The target is an mRNA interferase, with the sequence: MKRGDIVICALNGDYGKPRPAVVIQSDLFNPSHASVVVCPITSHLIDSPLFRIVLVPDKLTGLASISQIMIDKIVSIKSQKITQKIGKLSPNEMFKLNTSLKLWLGLK

The starting design is a 75-residue minibinder: SLSFRELAAALAERAARGKEGFSEAYRELVELLESGEITFEEFLRAHIQMLDVIDAVHEGEDGETVEEYLRRFRQ

Predicted complex (target, then binder):
């Protein structure tokens, strides 16, 4: 499990429905840390280019349809809630992710 | 004459109506930013309120299950 991996995990307390998410936590702490910080992925597309990063459905991402990373729903989960890896971000998608995280988190 | 809070609430209500309403509200919000009627901070605050509302509506109606996601992935 590495930063930029797309994984299936349980993200909420209600039913804990498994959902796709992107790992954003530093690889310095993956996979050994008991928790991991992720951003959920949704297929419910909206026009929010600052906080909804578009993901391409291809062999690299492992996604079946065009999707978006939800930057504002960043969350820490127990590492054991990750069930499988399905893909990873492209370099361009990673750059957009990092740019949006800086805005959301107030980093330079 | 509307306060910023009233404007933000009106945009959020339009955004809650669905994807088209969201896009229309977002376009109006961008126009207000570009005209200088609101600051970038006001733009972000109003925009985040729109995101909160549409997500709450979507999660309340029906969230995509893992089975639904995996079926689309394998198709």
């Amino acid at each position: 499990m590495k930063r930029g991996d797309i994984v299936i995990c349980a993200l909420n307390g209600d039913y804990g429905k498994p959902r796709p998410a992107v790992v954003i936590q530093s690889d310095l702490f993956n996979p050994s840390h008991a928790s991991v910080v992720v951003c959920p992925i949704t297929s419910h597309l909206i026009d929010s280019p600052l906080f909804r990063i578009v993901l391409v459905p291809d062999k690299l991402t492992g996604l079946a349809s065009i999707s978006q990373i939800m930057i504002d729903k960043i969350v820490s989960i127990k590492s054991q809630k990750i069930t499988q890896k399905i893909g990873k971000l492209s370099p361009n998608e990673m750059f957009k992710l990092n740019t949006s995280l800086k805005l959301w988190l107030g980093l330079k | 004459s509307l306060s910023f809070r009233e404007l933000a609430a009106a945009l959020a209500e339009r955004a809650a109506r669905g994807k088209e309403g969201f896009s229309e509200a977002y376009r109006e919000l961008v126009e207000l930013l570009e005209s200088g009627e609101i600051t970038f901070e006001e733009f972000l605050r109003a925009h985040i309120q729109m995101l909160d509302v549409i997500d709450a509506v979507h999660e309340g109606e029906d969230g995509e299950t893992v089975e639904e996601y995996l079926r689309r992935f394998r198709q």

The site centres on a target loop running from His44 to Phe51. Beside it lie the target's helical residues Leu103 and Trp104 and a charged patch formed by Arg52, Asp72 and Lys73. The binder's second helix lies along the loop, its third spans the loop and both neighbouring patches, and its fourth reaches further across the target. Nothing here was measured: all structures and effects on binding are computed predictions.

## Step 1: Leu51Ser and Ile54Glu

Both mutations fall in the binder's third helix, where Leu51 packs against the target's Phe51 and Ile54 against the target's Ile46. Against the target, the pair makes for a much worse predicted binder, and the starting design remains the running best. The variant cannot be placed with confidence. A small polar group and a charge probably make poor partners for these hydrophobic side chains, though their effects cannot be separated.

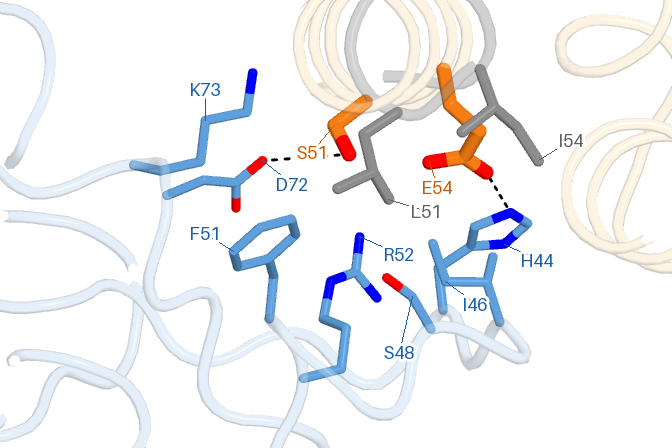
Leu51Ser and Ile54Glu near the target's Phe51 and Ile46, with old side chains in gray, new ones in orange and target residues in blue. Here and below, any dashes link polar atoms that lie close in one sampled model; the text follows the consensus of the predictions, so the two can differ.

## Step 2: Phe73Val

Phe73, in the binder's fourth helix, rests on the target's Gly62, Leu63 and Ala64. The predicted change in binding for Phe73Val is negligible, and the mutation is not kept. Valine makes no steady contact, the pose shifts, and the binder's Val66 and Tyr69 lose contacts with the target's Ile8, Pro18 and Pro20. This packing by the fourth helix seems to contribute little.

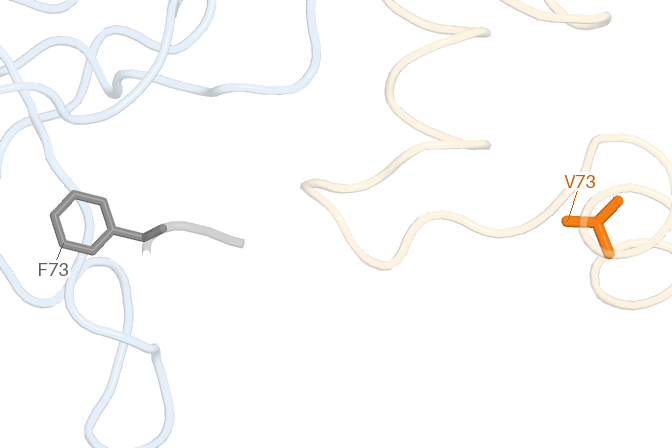
Phe73Val, with the old binder laid onto the new pose and no target residue close enough to draw.

## Step 3: Leu51Lys

The binder's Leu51, which leans on the target's Phe51, is now mutated alone. Leu51Lys is predicted to be strongly affinity-reducing and is discarded. No reliable pose emerges. Lysine would bring a positive charge into hydrophobic packing, near the target's Arg52. Together with the serine variant, this suggests that the position needs a nonpolar side chain.

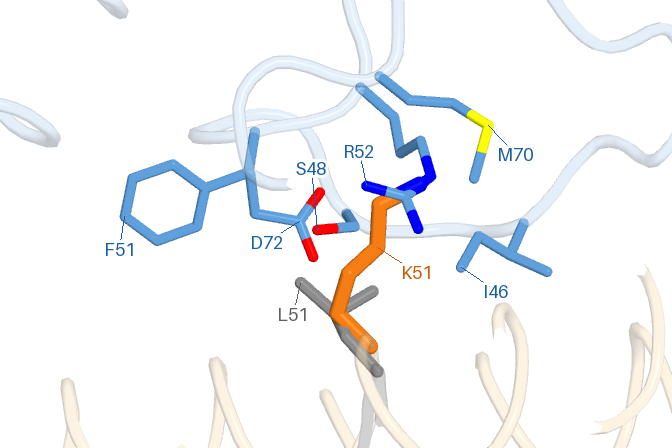
Leu51Lys laid onto the earlier pose, near the target's Ile46, Phe51 and Arg52.

## Step 4: Phe40Met, Asp55Leu and Phe73Tyr

The binder's Phe40 touches the target's Leu103, and its Phe73 covers target residues 62 to 64. Its Asp55 forms salt bridges with the target's Arg52 and Lys73, while lying near the like-charged Asp72. The variant complex is modelled as binding far less tightly than the running best, which stands. Its pose is uncertain. Leucine cannot form salt bridges, which is a plausible cause, but the other two mutations may share responsibility.

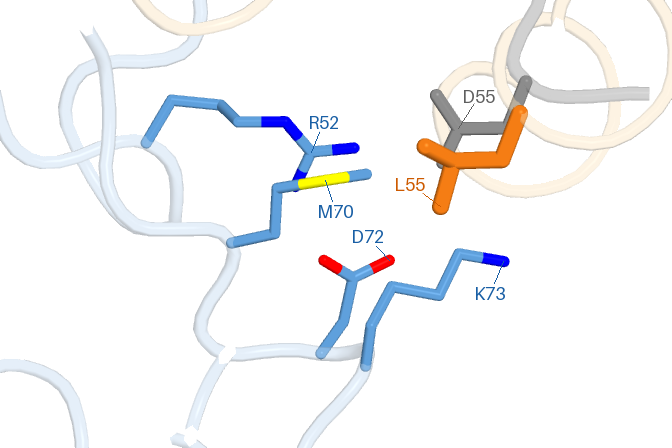
Asp55Leu laid onto the earlier pose, beside the target's Arg52, Met70, Asp72 and Lys73.

## Step 5: Tyr26Val and Gly63Tyr

Tyr26, in the binder's second helix, packs against the target's Pro49, while the binder's loop residue Gly63 only grazes the target's Lys17 and Arg19. With these mutations, the binder is expected to bind less tightly, and neither is kept. The model finds no dependable placement. Valine may be too short to replace a ring against proline, or the loop may need glycine's flexibility.

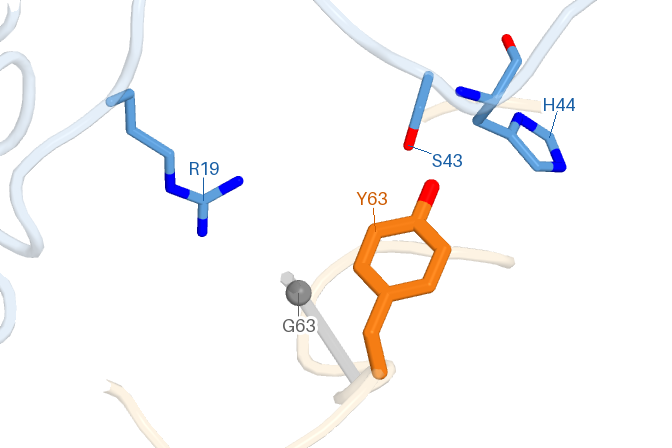
Gly63Tyr laid onto the earlier pose, near the target's Arg19, Ser43 and His44.

## Step 6: Lys19Trp, His47Ser and Thr65Gln

The binder's Lys19 lies against the target's His44 and Leu45, and its Thr65 brushes the target's Lys17. Its His47, in the third helix, hydrogen-bonds to the target's Ser48 and packs against Phe51. Against the target, these three mutations make for a far poorer predicted binder and are dropped. No trustworthy pose results. Serine may be too short to do the histidine's work, and tryptophan may crowd the target loop, but neither idea is tested alone.

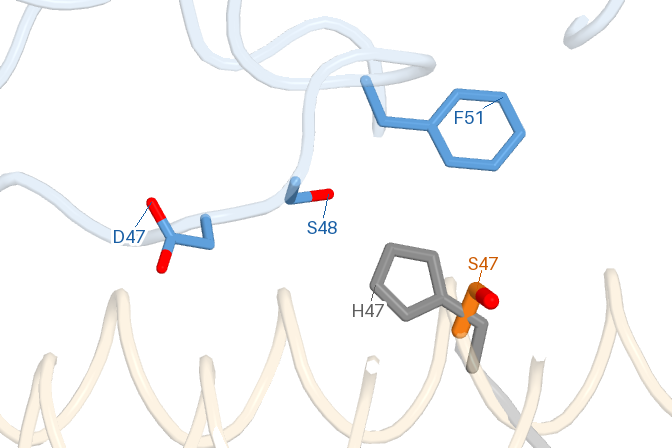
His47Ser laid onto the earlier pose, next to the target's Asp47, Ser48 and Phe51.

## Step 7: Ser23Arg

Ser23, in the binder's second helix, hydrogen-bonds to the target's Asp47. The computed change in binding for Ser23Arg is close to none, so the starting design stays. Arginine forms a salt bridge with the same aspartate, while the binder's Val66 and Tyr69 lose contact with the target's Pro18 and Ile8, respectively. An ion pair at the edge of an interface competes with water and may offer little over the hydrogen bond it replaces.

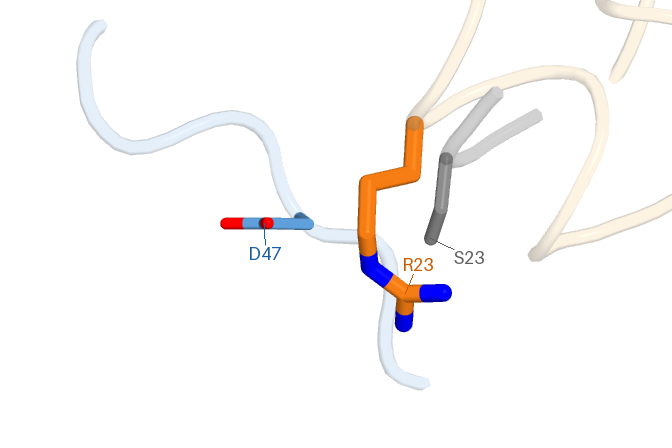
Ser23Arg beside the target's Asp47.

## Step 8: Ala9Val and His47Asn

Ala9, in the binder's first helix, has no steady target contact, whereas the binder's His47 engages the target's Ser48 and Phe51. The pair is predicted to be affinity-enhancing, and the variant becomes the running best.

Val9 stays clear of the target, and Asn47 retains the hydrogen bond to Ser48 and the packing against Phe51. The binder's Leu51 now also reaches the target's Ser48 and Arg52, while its Tyr69 leaves the target's Ile8. The compact amide may let the third helix settle closer while offering reach that serine lacks, although Val9 could also contribute.

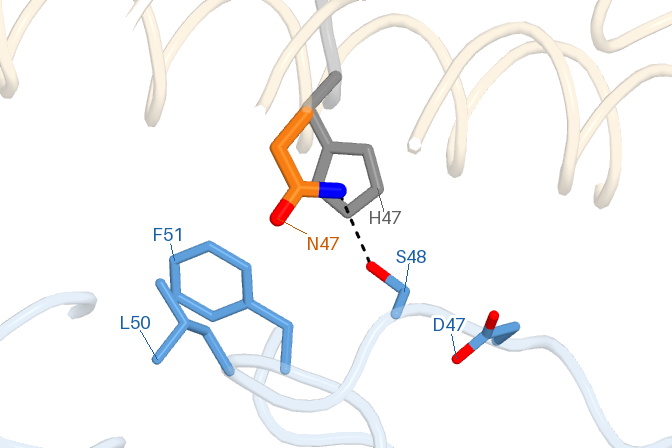
His47Asn among the target's Asp47, Ser48, Leu50 and Phe51.

## Step 9: Glu42Gln, Glu61Asn and Phe73Ile

In the running best, the binder's Glu42 (third helix), Glu61 (loop) and Phe73 (fourth helix) all lack steady target contacts. The variant complex is predicted to bind more tightly than the running best, and all three mutations are carried forward. The new residues make no steady contacts either, so the interface does not explain the gain. Removing two negative charges might act indirectly.

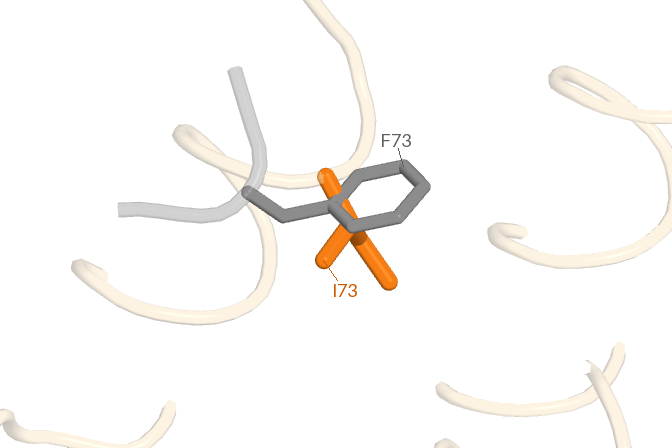
Phe73Ile, with no target residue near enough to show.

## Step 10: Lys19Trp and Leu44Phe

The binder's Lys19 now touches the target's His44 and Ile46, and its Leu44, in the third helix, packs against the target's Phe51. With these mutations, the binder is expected to bind much less tightly, and both are rejected. The pose is again unresolved. Either ring could be too bulky for its place. Lys19Trp also appears in step 6, but is never isolated.

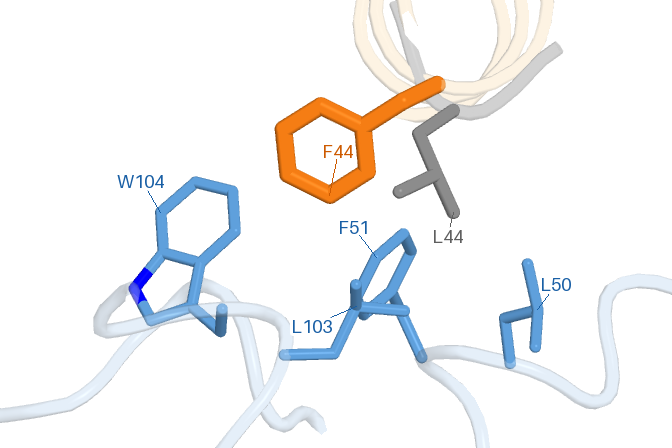
Leu44Phe near the target's Leu50, Phe51, Leu103 and Trp104.

## Step 11: Ser23Lys and Ile48Leu

The binder's Ser23 now only skims the target's Asp47, while its Ile48, in the third helix, packs against the target's Phe51, Asp72 and Trp104. Against the target, the pair makes for a much weaker predicted binder and is set aside. Lys23 hardly engages Asp47, and Leu48 keeps Phe51 and Trp104 but loses Asp72. Since arginine was tolerated at position 23 in an earlier design, the altered branching at 48 is the likelier cause, though this is unproven.

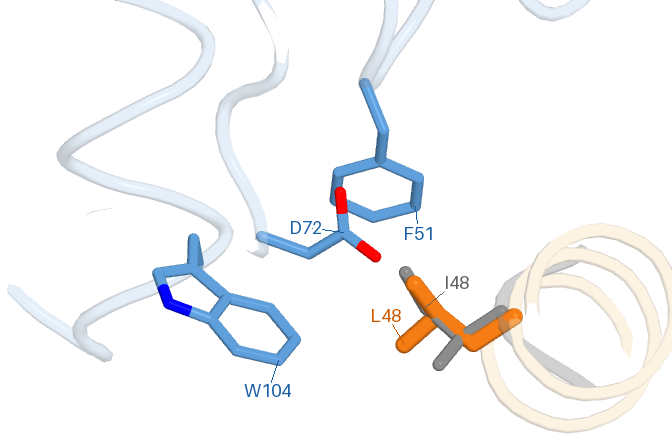
Ile48Leu against the target's Phe51, Asp72 and Trp104.

## Step 12: Ile54Leu

The binder's Ile54 rests on the target's Ile46. The predicted change in binding for Ile54Leu is a decrease, so isoleucine stays. Leucine still meets Ile46, but the binder's neighbouring Asp55 loses its salt bridge to the target's Arg52. Even an isomer may shift the helix enough to disturb an adjacent ion pair.

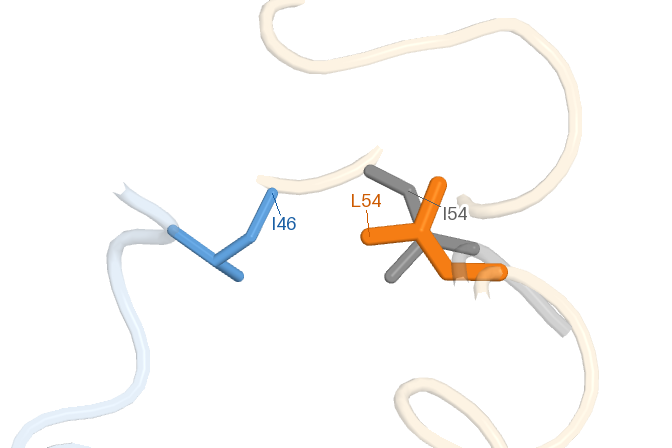
Ile54Leu beside the target's Ile46.

## Step 13: Leu44Met and Ile48Met

The binder's Leu44 and Ile48, a helical turn apart, both contact the target's Phe51, and Ile48 also meets Asp72 and Trp104. The double mutation is predicted to be strongly affinity-reducing and is not retained.

Met48 keeps the same partners, and Met44 adds the target's Leu50 and Leu103. Elsewhere, however, the binder's Lys19, Phe43 and Asn47 lose their packing against the target's His44, Leu50 and Phe51, respectively. The longer, more flexible methionines may make local contacts at the expense of the overall fit.

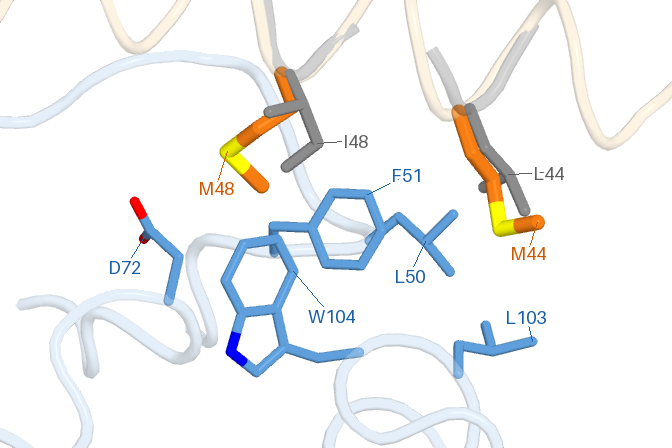
Leu44Met and Ile48Met among the target's Leu50, Phe51, Leu103 and Trp104.

## Step 14: Tyr69Val

Tyr69, in the binder's fourth helix, no longer has any steady target contact. The complex with the Tyr69Val variant is modelled as binding more tightly than the running best, and it takes that place.

Val69 does not engage the target either, but the binder's Glu59 gains a salt bridge to the target's Arg19 and a hydrogen bond to Thr42. The binder's Asn61 now hydrogen-bonds to the target's Lys73, while its Lys19 leaves the target's His44. Removing the large ring may let the end of the third helix and the following loop approach the target.

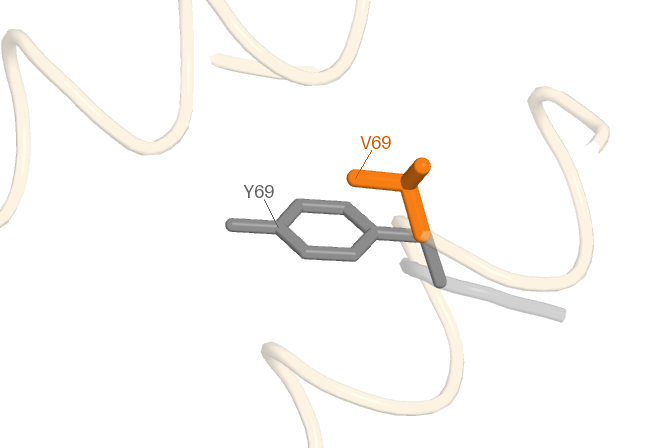
Tyr69Val, with no target residue within drawing distance.

## Step 15: Phe43Ile and Glu59Asp

The binder's Phe43 packs against the target's Leu50, and its Glu59 contacts the target's Arg19, Thr42 and Met70. With these third-helix mutations, the binder is expected to bind far less tightly, and neither is adopted. No convincing pose is found. Aspartate keeps the charge but may fall short of its partners, and isoleucine offers less surface than phenylalanine. Either could account for the loss.

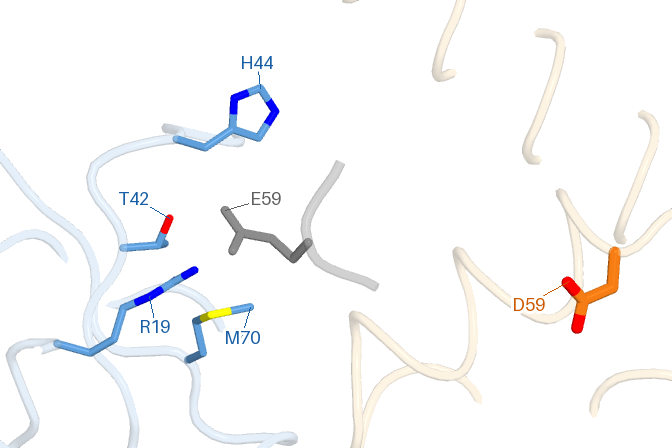
Glu59Asp laid onto the earlier pose, near the target's Arg19, Thr42, His44 and Met70.

## Step 16: Phe22Val

Phe22, in the binder's second helix, covers the target's Ile46 and Ser48. Against the target, Phe22Val makes for a far worse predicted binder and is left out. The variant has no well-defined placement. Valine is hydrophobic but probably too small to span this part of the loop.

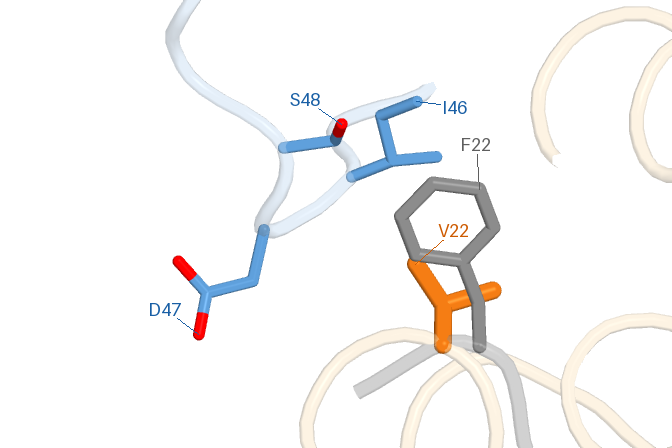
Phe22Val beside the target's Ile46, Asp47 and Ser48.

## What the predictions favor

The best design overall comes from step 14 and carries Ala9Val, Glu42Gln, His47Asn, Glu61Asn, Tyr69Val and Phe73Ile. It has a confidently modelled interface and is predicted to bind far better than the starting design.

Its sequence is: SLSFRELAVALAERAARGKEGFSEAYRELVELLESGEITFEQFLRANIQMLDVIDAVHEGNDGETVEEVLRRIRQ

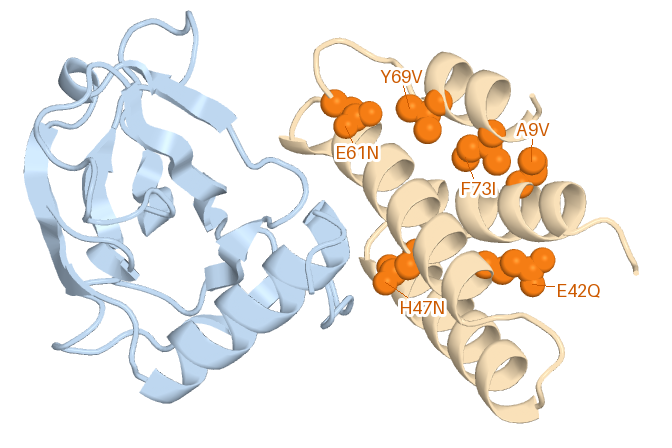
The final complex, with the target in pale blue, the binder in pale orange and side chains that differ from the start as orange spheres.

The predictions favor closely fitted hydrophobic packing on the target loop from Ile46 to Phe51. The binder's Leu44, Ile48 and Leu51 surround the target's Phe51, its Phe22 and Ile54 cover Ile46, and its aromatic Tyr26, Phe40 and Phe43 meet Pro49 or Leu50. Single mutations support a large ring at 22, a nonpolar residue at 51 and isoleucine over leucine at 54. Evidence for the others comes from combined mutations.

Around this core, the favored binder has a compact hydrogen-bonding residue, Asn47, facing the target's Ser48. It also places Asp55 against the target's Arg52 and Lys73, and Glu59 within reach of the target's Arg19 and Thr42. The fourth helix needs no steady contact, and valine is preferred to tyrosine at binder position 69.

The predictions argue against putting charge into the hydrophobic core, reshaping its side chains even conservatively, and removing or shortening the acidic side chains at 55 and 59, although those two were changed only alongside other mutations.